Mutating a minibinder against a Methanothermobacter adhesin-like protein

The surface that this 94-residue minibinder covers on the Methanothermobacter adhesin-like protein is an exposed strand edge flanked by loops rich in aromatic residues and methionine. All structures and outcomes here are computed, and nothing has been measured at the bench.

Target sequence: MFTENTGDYGAVITNYGNFMNYPMAVIINSRFENNTITTGTSGGALYNEMFAEMIVEGCTFTNNSVNNIGGAIYTCYESNLTVRNSKFKWNHAENSGGAIHTEYGASTIIDSVFH

Starting binder: SLHPILRDIYLRAPGATLAELRAIEARLEELIKRVPAHDRWRVKHALALVREAIGYRAQGLPIPTRRQVLFLDPKTGEIREVTLEEANEKRRQN

Predicted structure:
Amino acid sequence: MFTENTGDYGAVITNYGNFMNYPMAVIINSRFENNTITTGTSGGALYNEMFAEMIVEGCTFTNNSVNNIGGAIYTCYESNLTVRNSKFKWNHAENSGGAIHTEYGASTIIDSVFH
Amino acid sequence: SLHPILRDIYLRAPGATLAELRAIEARLEELIKRVPAHDRWRVKHALALVREAIGYRAQGLPIPTRRQVLFLDPKTGEIREVTLEEANEKRRQN
Repeated sequence: MFTENTGDYGAVITNYGNFMNYPMAVIINSRFENNTITTGTSGGALYNEMFAEMIVEGCTFTNNSVNNIGGAIYTCYESNLTVRNSKFKWNHAENSGGAIHTEYGASTIIDSVFH
Repeated sequence: SLHPILRDIYLRAPGATLAELRAIEARLEELIKRVPAHDRWRVKHALALVREAIGYRAQGLPIPTRRQVLFLDPKTGEIREVTLEEANEKRRQN
């Protein structure tokens, strides 16, 4: 399930797995700025959960904040994240993963910058 | 916690027998009574999927699977379904 959301998980995009329909989200040349999640938990801009695949290329993530983990991107539960040619600046998570947090999954980061 | 329970269900359900799916259904029906409100949608979603899978297995049919590819248009913010080939072309042009 790939949806635009605010609040409980991921401020902009949620990519959530379904064992009958395995989602792959492709996000390129996009900007995610000043997203703040005060309720819910994780993934200030992008949320990638449950056997899901997410590809992020040529994107910028600036000043995204969450109360828990994954200030810009949260990936969990057997999900794969690929980040290429992207820039992360001033993202914040209260507990862990100011820019990206990966838990029970895999992340591949190529030619990207983190501040 | 809820996370390992849902993970195990998602791993096992595609290959599960009808009896196993009915056991999972019963477990989810009980779990939905105990989870906090903010987690309840995850349990309801899993329960609906398991009931659909039971329908297929009860008819002697395989549980269907497919891979959906979604593209976020950077200019409009619109999310639309694309083919894998189209997604790869979008990436190459970038």

The binder's first strand pairs with the target backbone from Met20 to Val26. Its first and third helices surround target Phe19, and its fourth reaches target Glu57. Every mutation is on the binder, and the starting design is the first running best.

His3 to Phe with Ala53 to Ile scores below the start. In the first helix, Phe3 still lies against target Tyr77 and Tyr104; in the third, Ile53 still meets target Phe19. Binder Val50 loses that ring, possibly through crowding by isoleucine.

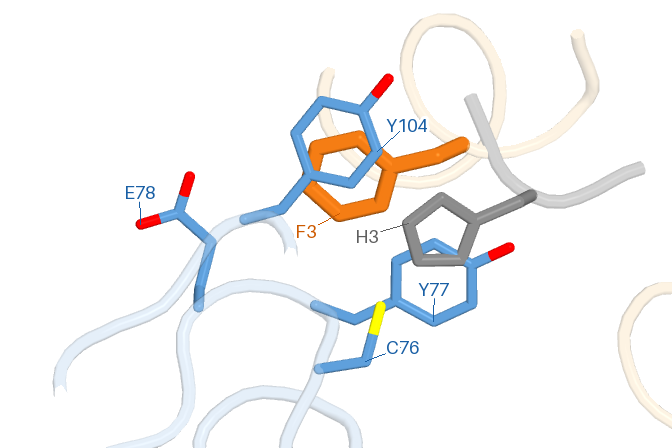
His3 to Phe near target Tyr77 and Tyr104, with the old side chain gray, the new orange and target residues blue. Each close-up shows one of several predicted models, with close polar atoms joined by dashes; the text follows the consensus of the predictions, so the two can differ.

Leu11 to Tyr with Gln68 to Ala is predicted to weaken binding. Position 11, in the first helix, lets go of target Phe51. On the pairing strand, alanine cannot make glutamine's side-chain hydrogen bond to target Asn21, and backbone pairing with target Tyr22 also disappears.

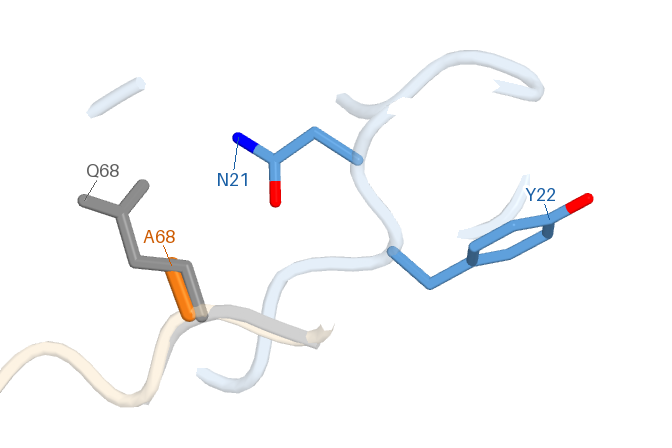
Gln68 to Ala beside target Asn21 and Tyr22.

With Arg7 to Gln and Arg91 to Asn, the design scores below the start. Gln7 trades a salt bridge to target Glu78 for a hydrogen bond. In the fourth helix, Asn91 touches target Ile28 but loses target Val26, Ile55 and the salt bridge to Glu57. Removing these charge pairs is a plausible cost.

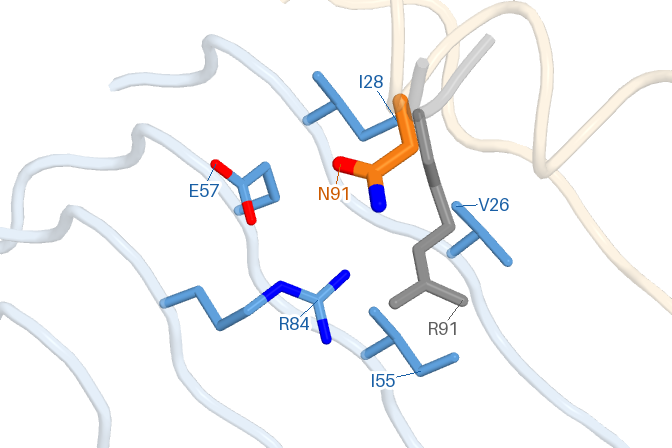
Arg91 to Asn among target Val26, Ile28, Ile55 and Glu57.

Trp41 to Phe with Ile79 to Met is predicted to strengthen binding, and both carry forward in the new running best. Phe41, in the third helix, keeps target Tyr9 and Tyr16, while Met79, in the second strand, keeps target Ile13. Binder Tyr10 and His45 gain hydrogen bonds to the target's Gly17 backbone, suggesting a better overall fit that neither mutation can claim alone.

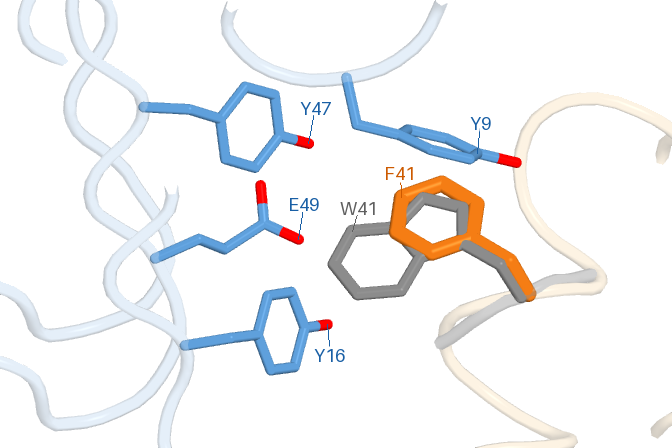
Trp41 to Phe near target Tyr9 and Tyr16, with the old binder overlaid on the new pose.

His3 to Arg with Asn94 to Gln scores about level with the running best. Arg3 turns a hydrogen bond with target Glu78 into a salt bridge, and the binder's last residue moves its hydrogen bond from target Asn29 to Glu57. These look like comparable polar exchanges, and neither is kept.

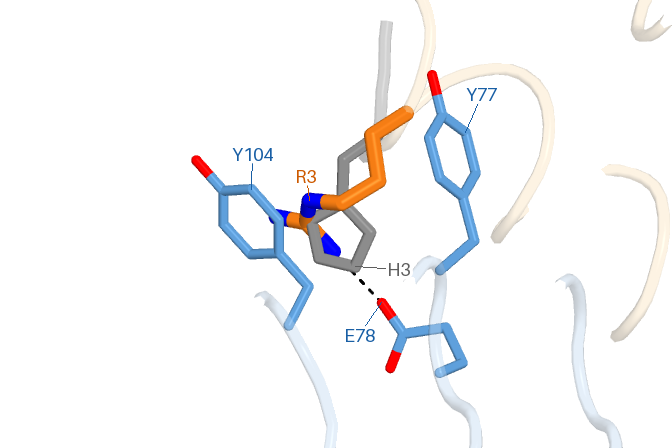
His3 to Arg beside target Tyr77, Glu78 and Tyr104.

Leu2 to Asn with Gln68 to Arg leaves predicted binding essentially unchanged. Position 2 gives up only a glancing contact with target Tyr77. Arg68 loses the hydrogen bond to target Asn21 but, unlike alanine earlier, preserves pairing with both target Tyr22 and Met24, which may matter more.

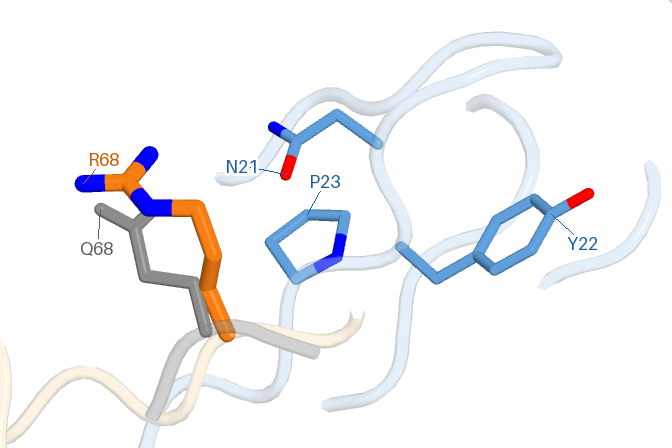
Gln68 to Arg beside target Asn21, Tyr22 and Pro23.

A design with Leu70 to Met and Pro74 to His roughly matches the running best. Position 70 holds target Met24 and Val26 through its backbone, which methionine does too. In the following loop, His74 adds hydrogen bonds to target Ile28 and Ser30, which proline only brushes, without evident benefit.

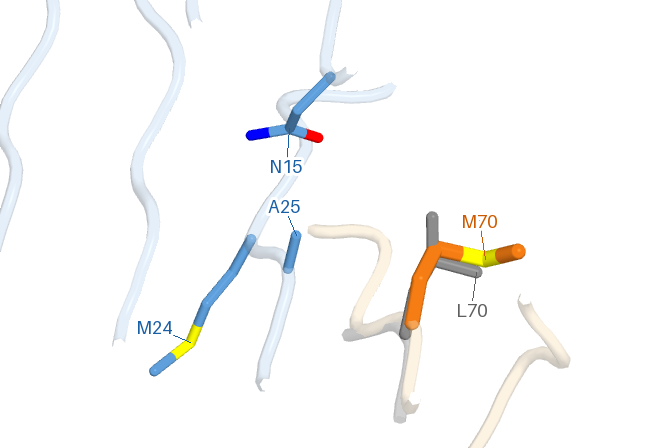
Leu70 to Met near target Asn15, Met24 and Ala25.

Thr65 to Met with Arg91 to His scores below the running best. Met65, in a loop, gains contact with target Tyr22. His91 hydrogen-bonds to target Glu57 and Arg84, but loses the salt bridge and target Val26 and Ile55. As with asparagine, a shorter, largely neutral residue seems a poor substitute.

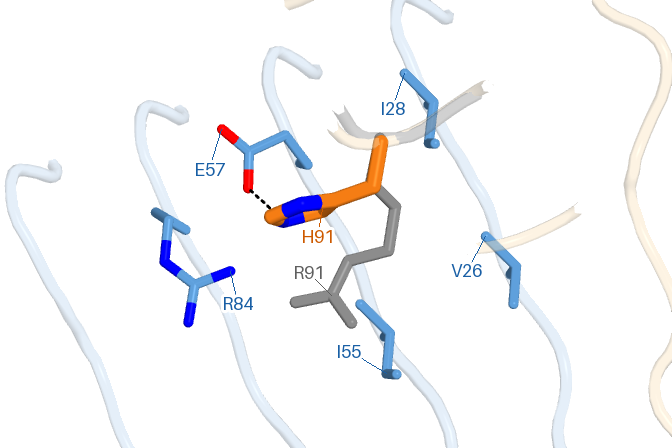
Arg91 to His among target Ile28, Glu57 and Arg84.

For His3 to Tyr with Pro14 to Val, the prediction is weaker binding. Tyr3 keeps target Tyr77 and Tyr104 but drops the hydrogen bond to target Glu78. Just past the first helix, Val14 only grazes target Phe19, where proline rests against it. Either loss could contribute.

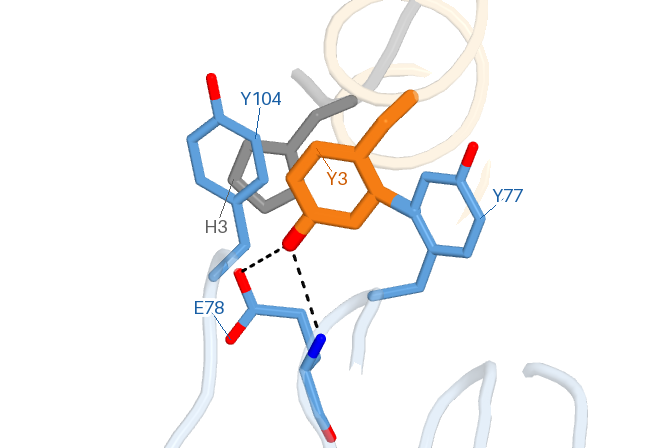
His3 to Tyr beside target Tyr77, Glu78 and Tyr104.

Arg7 to Trp with Arg66 to Lys scores about even with the running best. Trp7 spreads across target Met50, Phe51, Tyr77 and Tyr104 and hydrogen-bonds to Glu78, perhaps offsetting its lost salt bridge. Lys66 preserves the strand pairing but releases target Asn21.

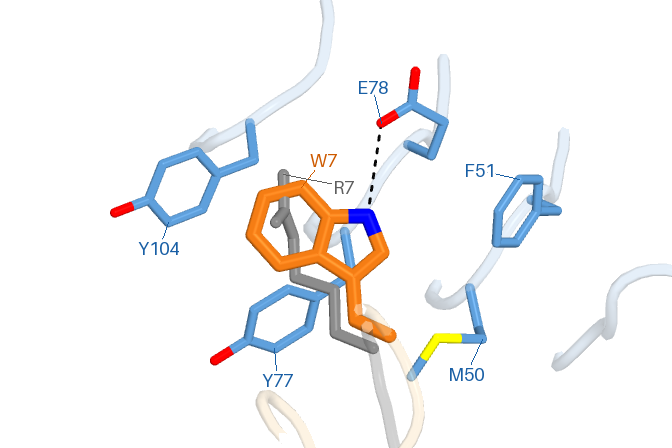
Arg7 to Trp, overlaid among target Met50, Phe51, Tyr77 and Glu78.

Pro14 to Leu with Gly77 to Arg makes little difference to predicted binding. Leu14 keeps target Phe19 and adds Phe51, while Arg77 reaches from the second strand to target Met1 and Phe2. The added contacts bring no clear advantage, and the running best stands.

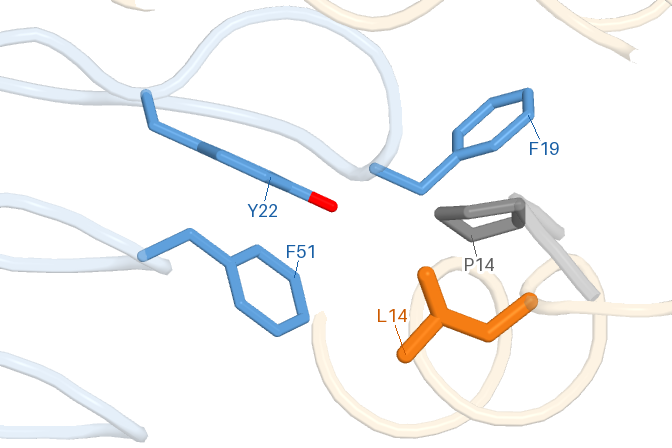
Pro14 to Leu, overlaid near target Phe19 and Phe51.

Leu6 to Lys with Phe41 to Tyr is predicted to weaken binding. In the first helix, Lys6 nearly loses target Met50, a nonpolar partner likely better suited to leucine. Tyr41 adds only a hydroxyl, yet no longer holds target Tyr9 or Tyr16.

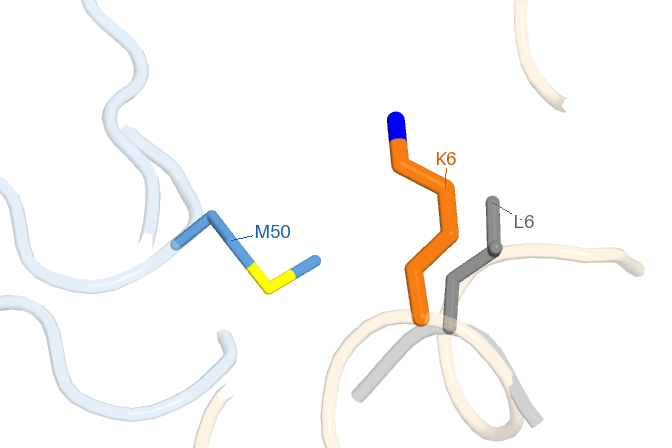
Leu6 to Lys, overlaid beside target Met50.

His3 to Lys with Ala53 to Met scores far below the running best. Lys3 leaves target Glu78 and Tyr104 for a salt bridge with Glu103. Met53 stays on target Phe19, but binder Tyr10 loses target Gly17 and Asn18. Extra bulk at position 53 may disturb the fit around this loop, though neither enlargement is tested alone.

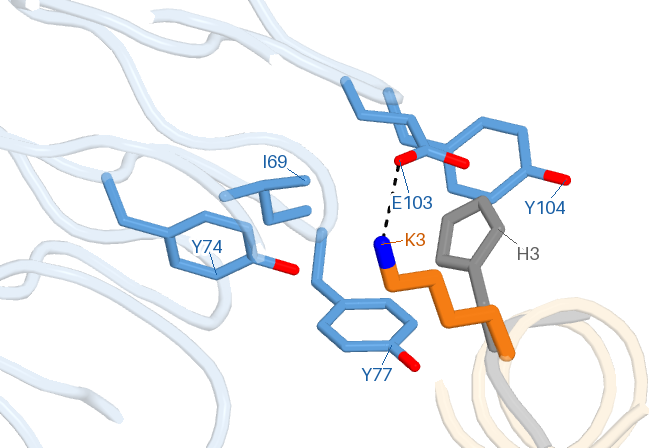
His3 to Lys, overlaid near target Tyr77, Glu103 and Tyr104.

Ser1 to Ala with Ala13 to Gly is predicted to weaken binding greatly. Position 1 loses only a faint contact with target Tyr104. Glycine removes the methyl group resting on target Phe19 and may loosen the first helix, making it the likelier cause.

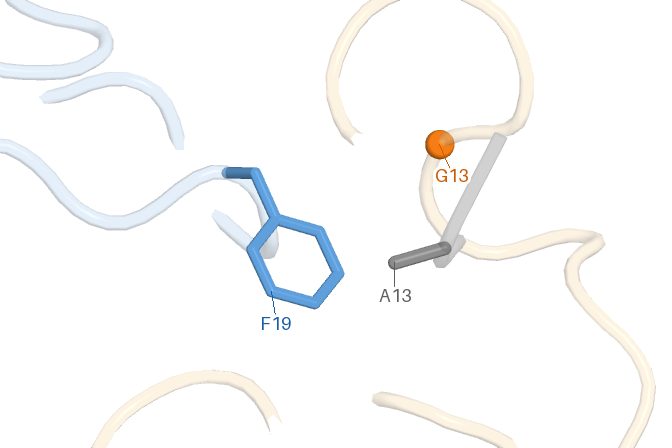
Ala13 to Gly, overlaid beside target Phe19.

Combining Arg7 to Glu with Ala13 to Gly puts the design far below the running best. Glu7 replaces the salt bridge to target Glu78 with a like charge. Gly13 hardly reaches target Phe19, and binder Tyr10 loses target Gly17, Asn18 and Phe19. Both glycine designs thus disturb the same loop contacts, although repulsion may add to the cost here.

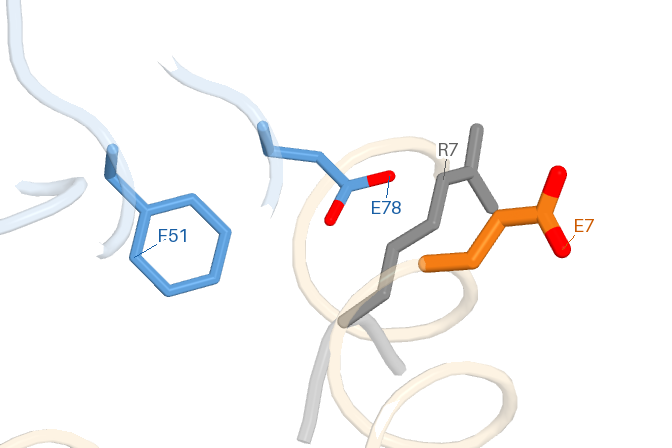
Arg7 to Glu near target Phe51 and Glu78.

Tyr10 to Leu with Pro14 to Ile gives much weaker predicted binding. In the first helix, Leu10 retains target Phe19, Met50 and Phe51 but, lacking ring and hydroxyl, loses Asn18 and the hydrogen bond to Gly17. Ile14, like valine and unlike leucine, only skims target Phe19, so branching near the backbone may fit poorly.

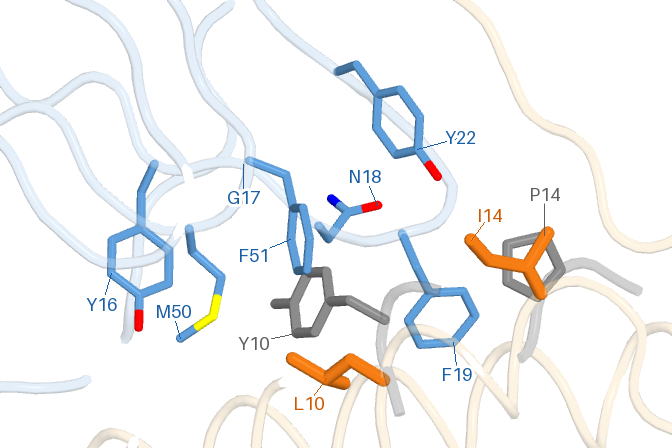
Tyr10 to Leu and Pro14 to Ile around target Gly17, Asn18, Phe19 and Phe51.

Arg42 to Glu with Arg67 to Lys scores above the running best and replaces it. In the third helix, Arg42 forms a salt bridge with target Glu49, whereas Glu42 lies against target Tyr16 and hydrogen-bonds to it. Binder His3 now bonds to target Glu49 and touches Tyr16 and Met50, so removing arginine may make room for it. Strand position 67 has little contact either way, but its contribution is not isolated.

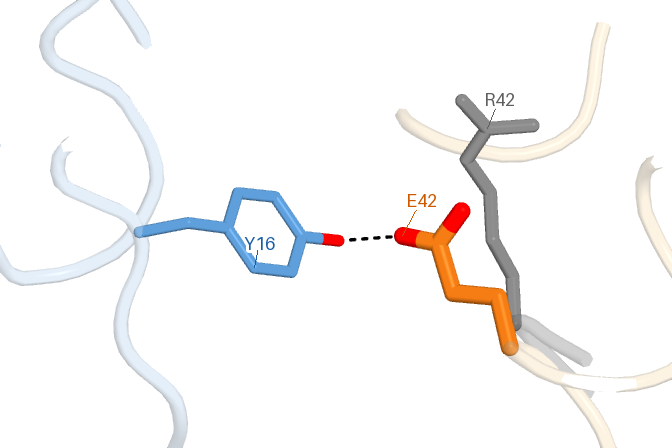
Arg42 to Glu, overlaid beside target Tyr16.

Glu52 to Asp with Ile63 to Glu scores far below this new running best. Both original residues lie against target Met20. The shorter Asp52 no longer reaches it from the third helix, while Glu63, in a loop, keeps contact but probably offers the nonpolar methionine a poor partner.

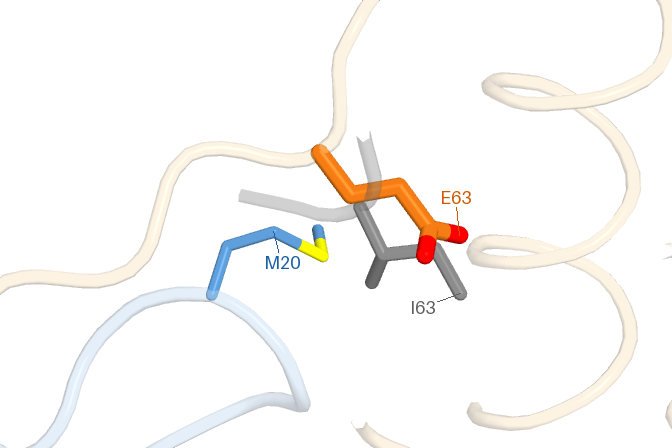
Ile63 to Glu, overlaid beside target Met20.

The best design overall carries Trp41 to Phe, Arg42 to Glu, Arg67 to Lys and Ile79 to Met. It scores far above the start, and its interface is predicted with confidence.

Final binder: SLHPILRDIYLRAPGATLAELRAIEARLEELIKRVPAHDRFEVKHALALVREAIGYRAQGLPIPTRKQVLFLDPKTGEMREVTLEEANEKRRQN

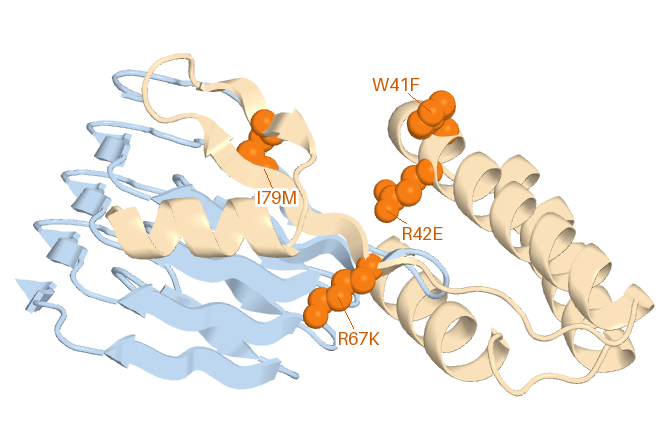
The final complex, with the target pale blue, the binder pale orange and the mutated side chains as orange spheres.

The predictions favor a binder that pairs with the target's strand edge through the backbone of positions 66, 68, 70 and 72, and encloses target Phe19 and Met20. Around that loop, they favor binder Tyr10, small alanines at 13 and 53, proline or leucine at 14, the reach of Glu52 and nonpolar Ile63. Binder Arg91 suits target Glu57 and its nonpolar neighbors, while position 7 accepts arginine or tryptophan beside target Glu78. Binder Phe41 with Met79, and Glu42 with Lys67, are favored as pairs.

Because mutations come in pairs, cautions about single positions remain inferences. The predictions argue against glycine at 13, bulk at 53, losing the tyrosine at 10, shortening 52 or 91, and negative charge at 7 or 63.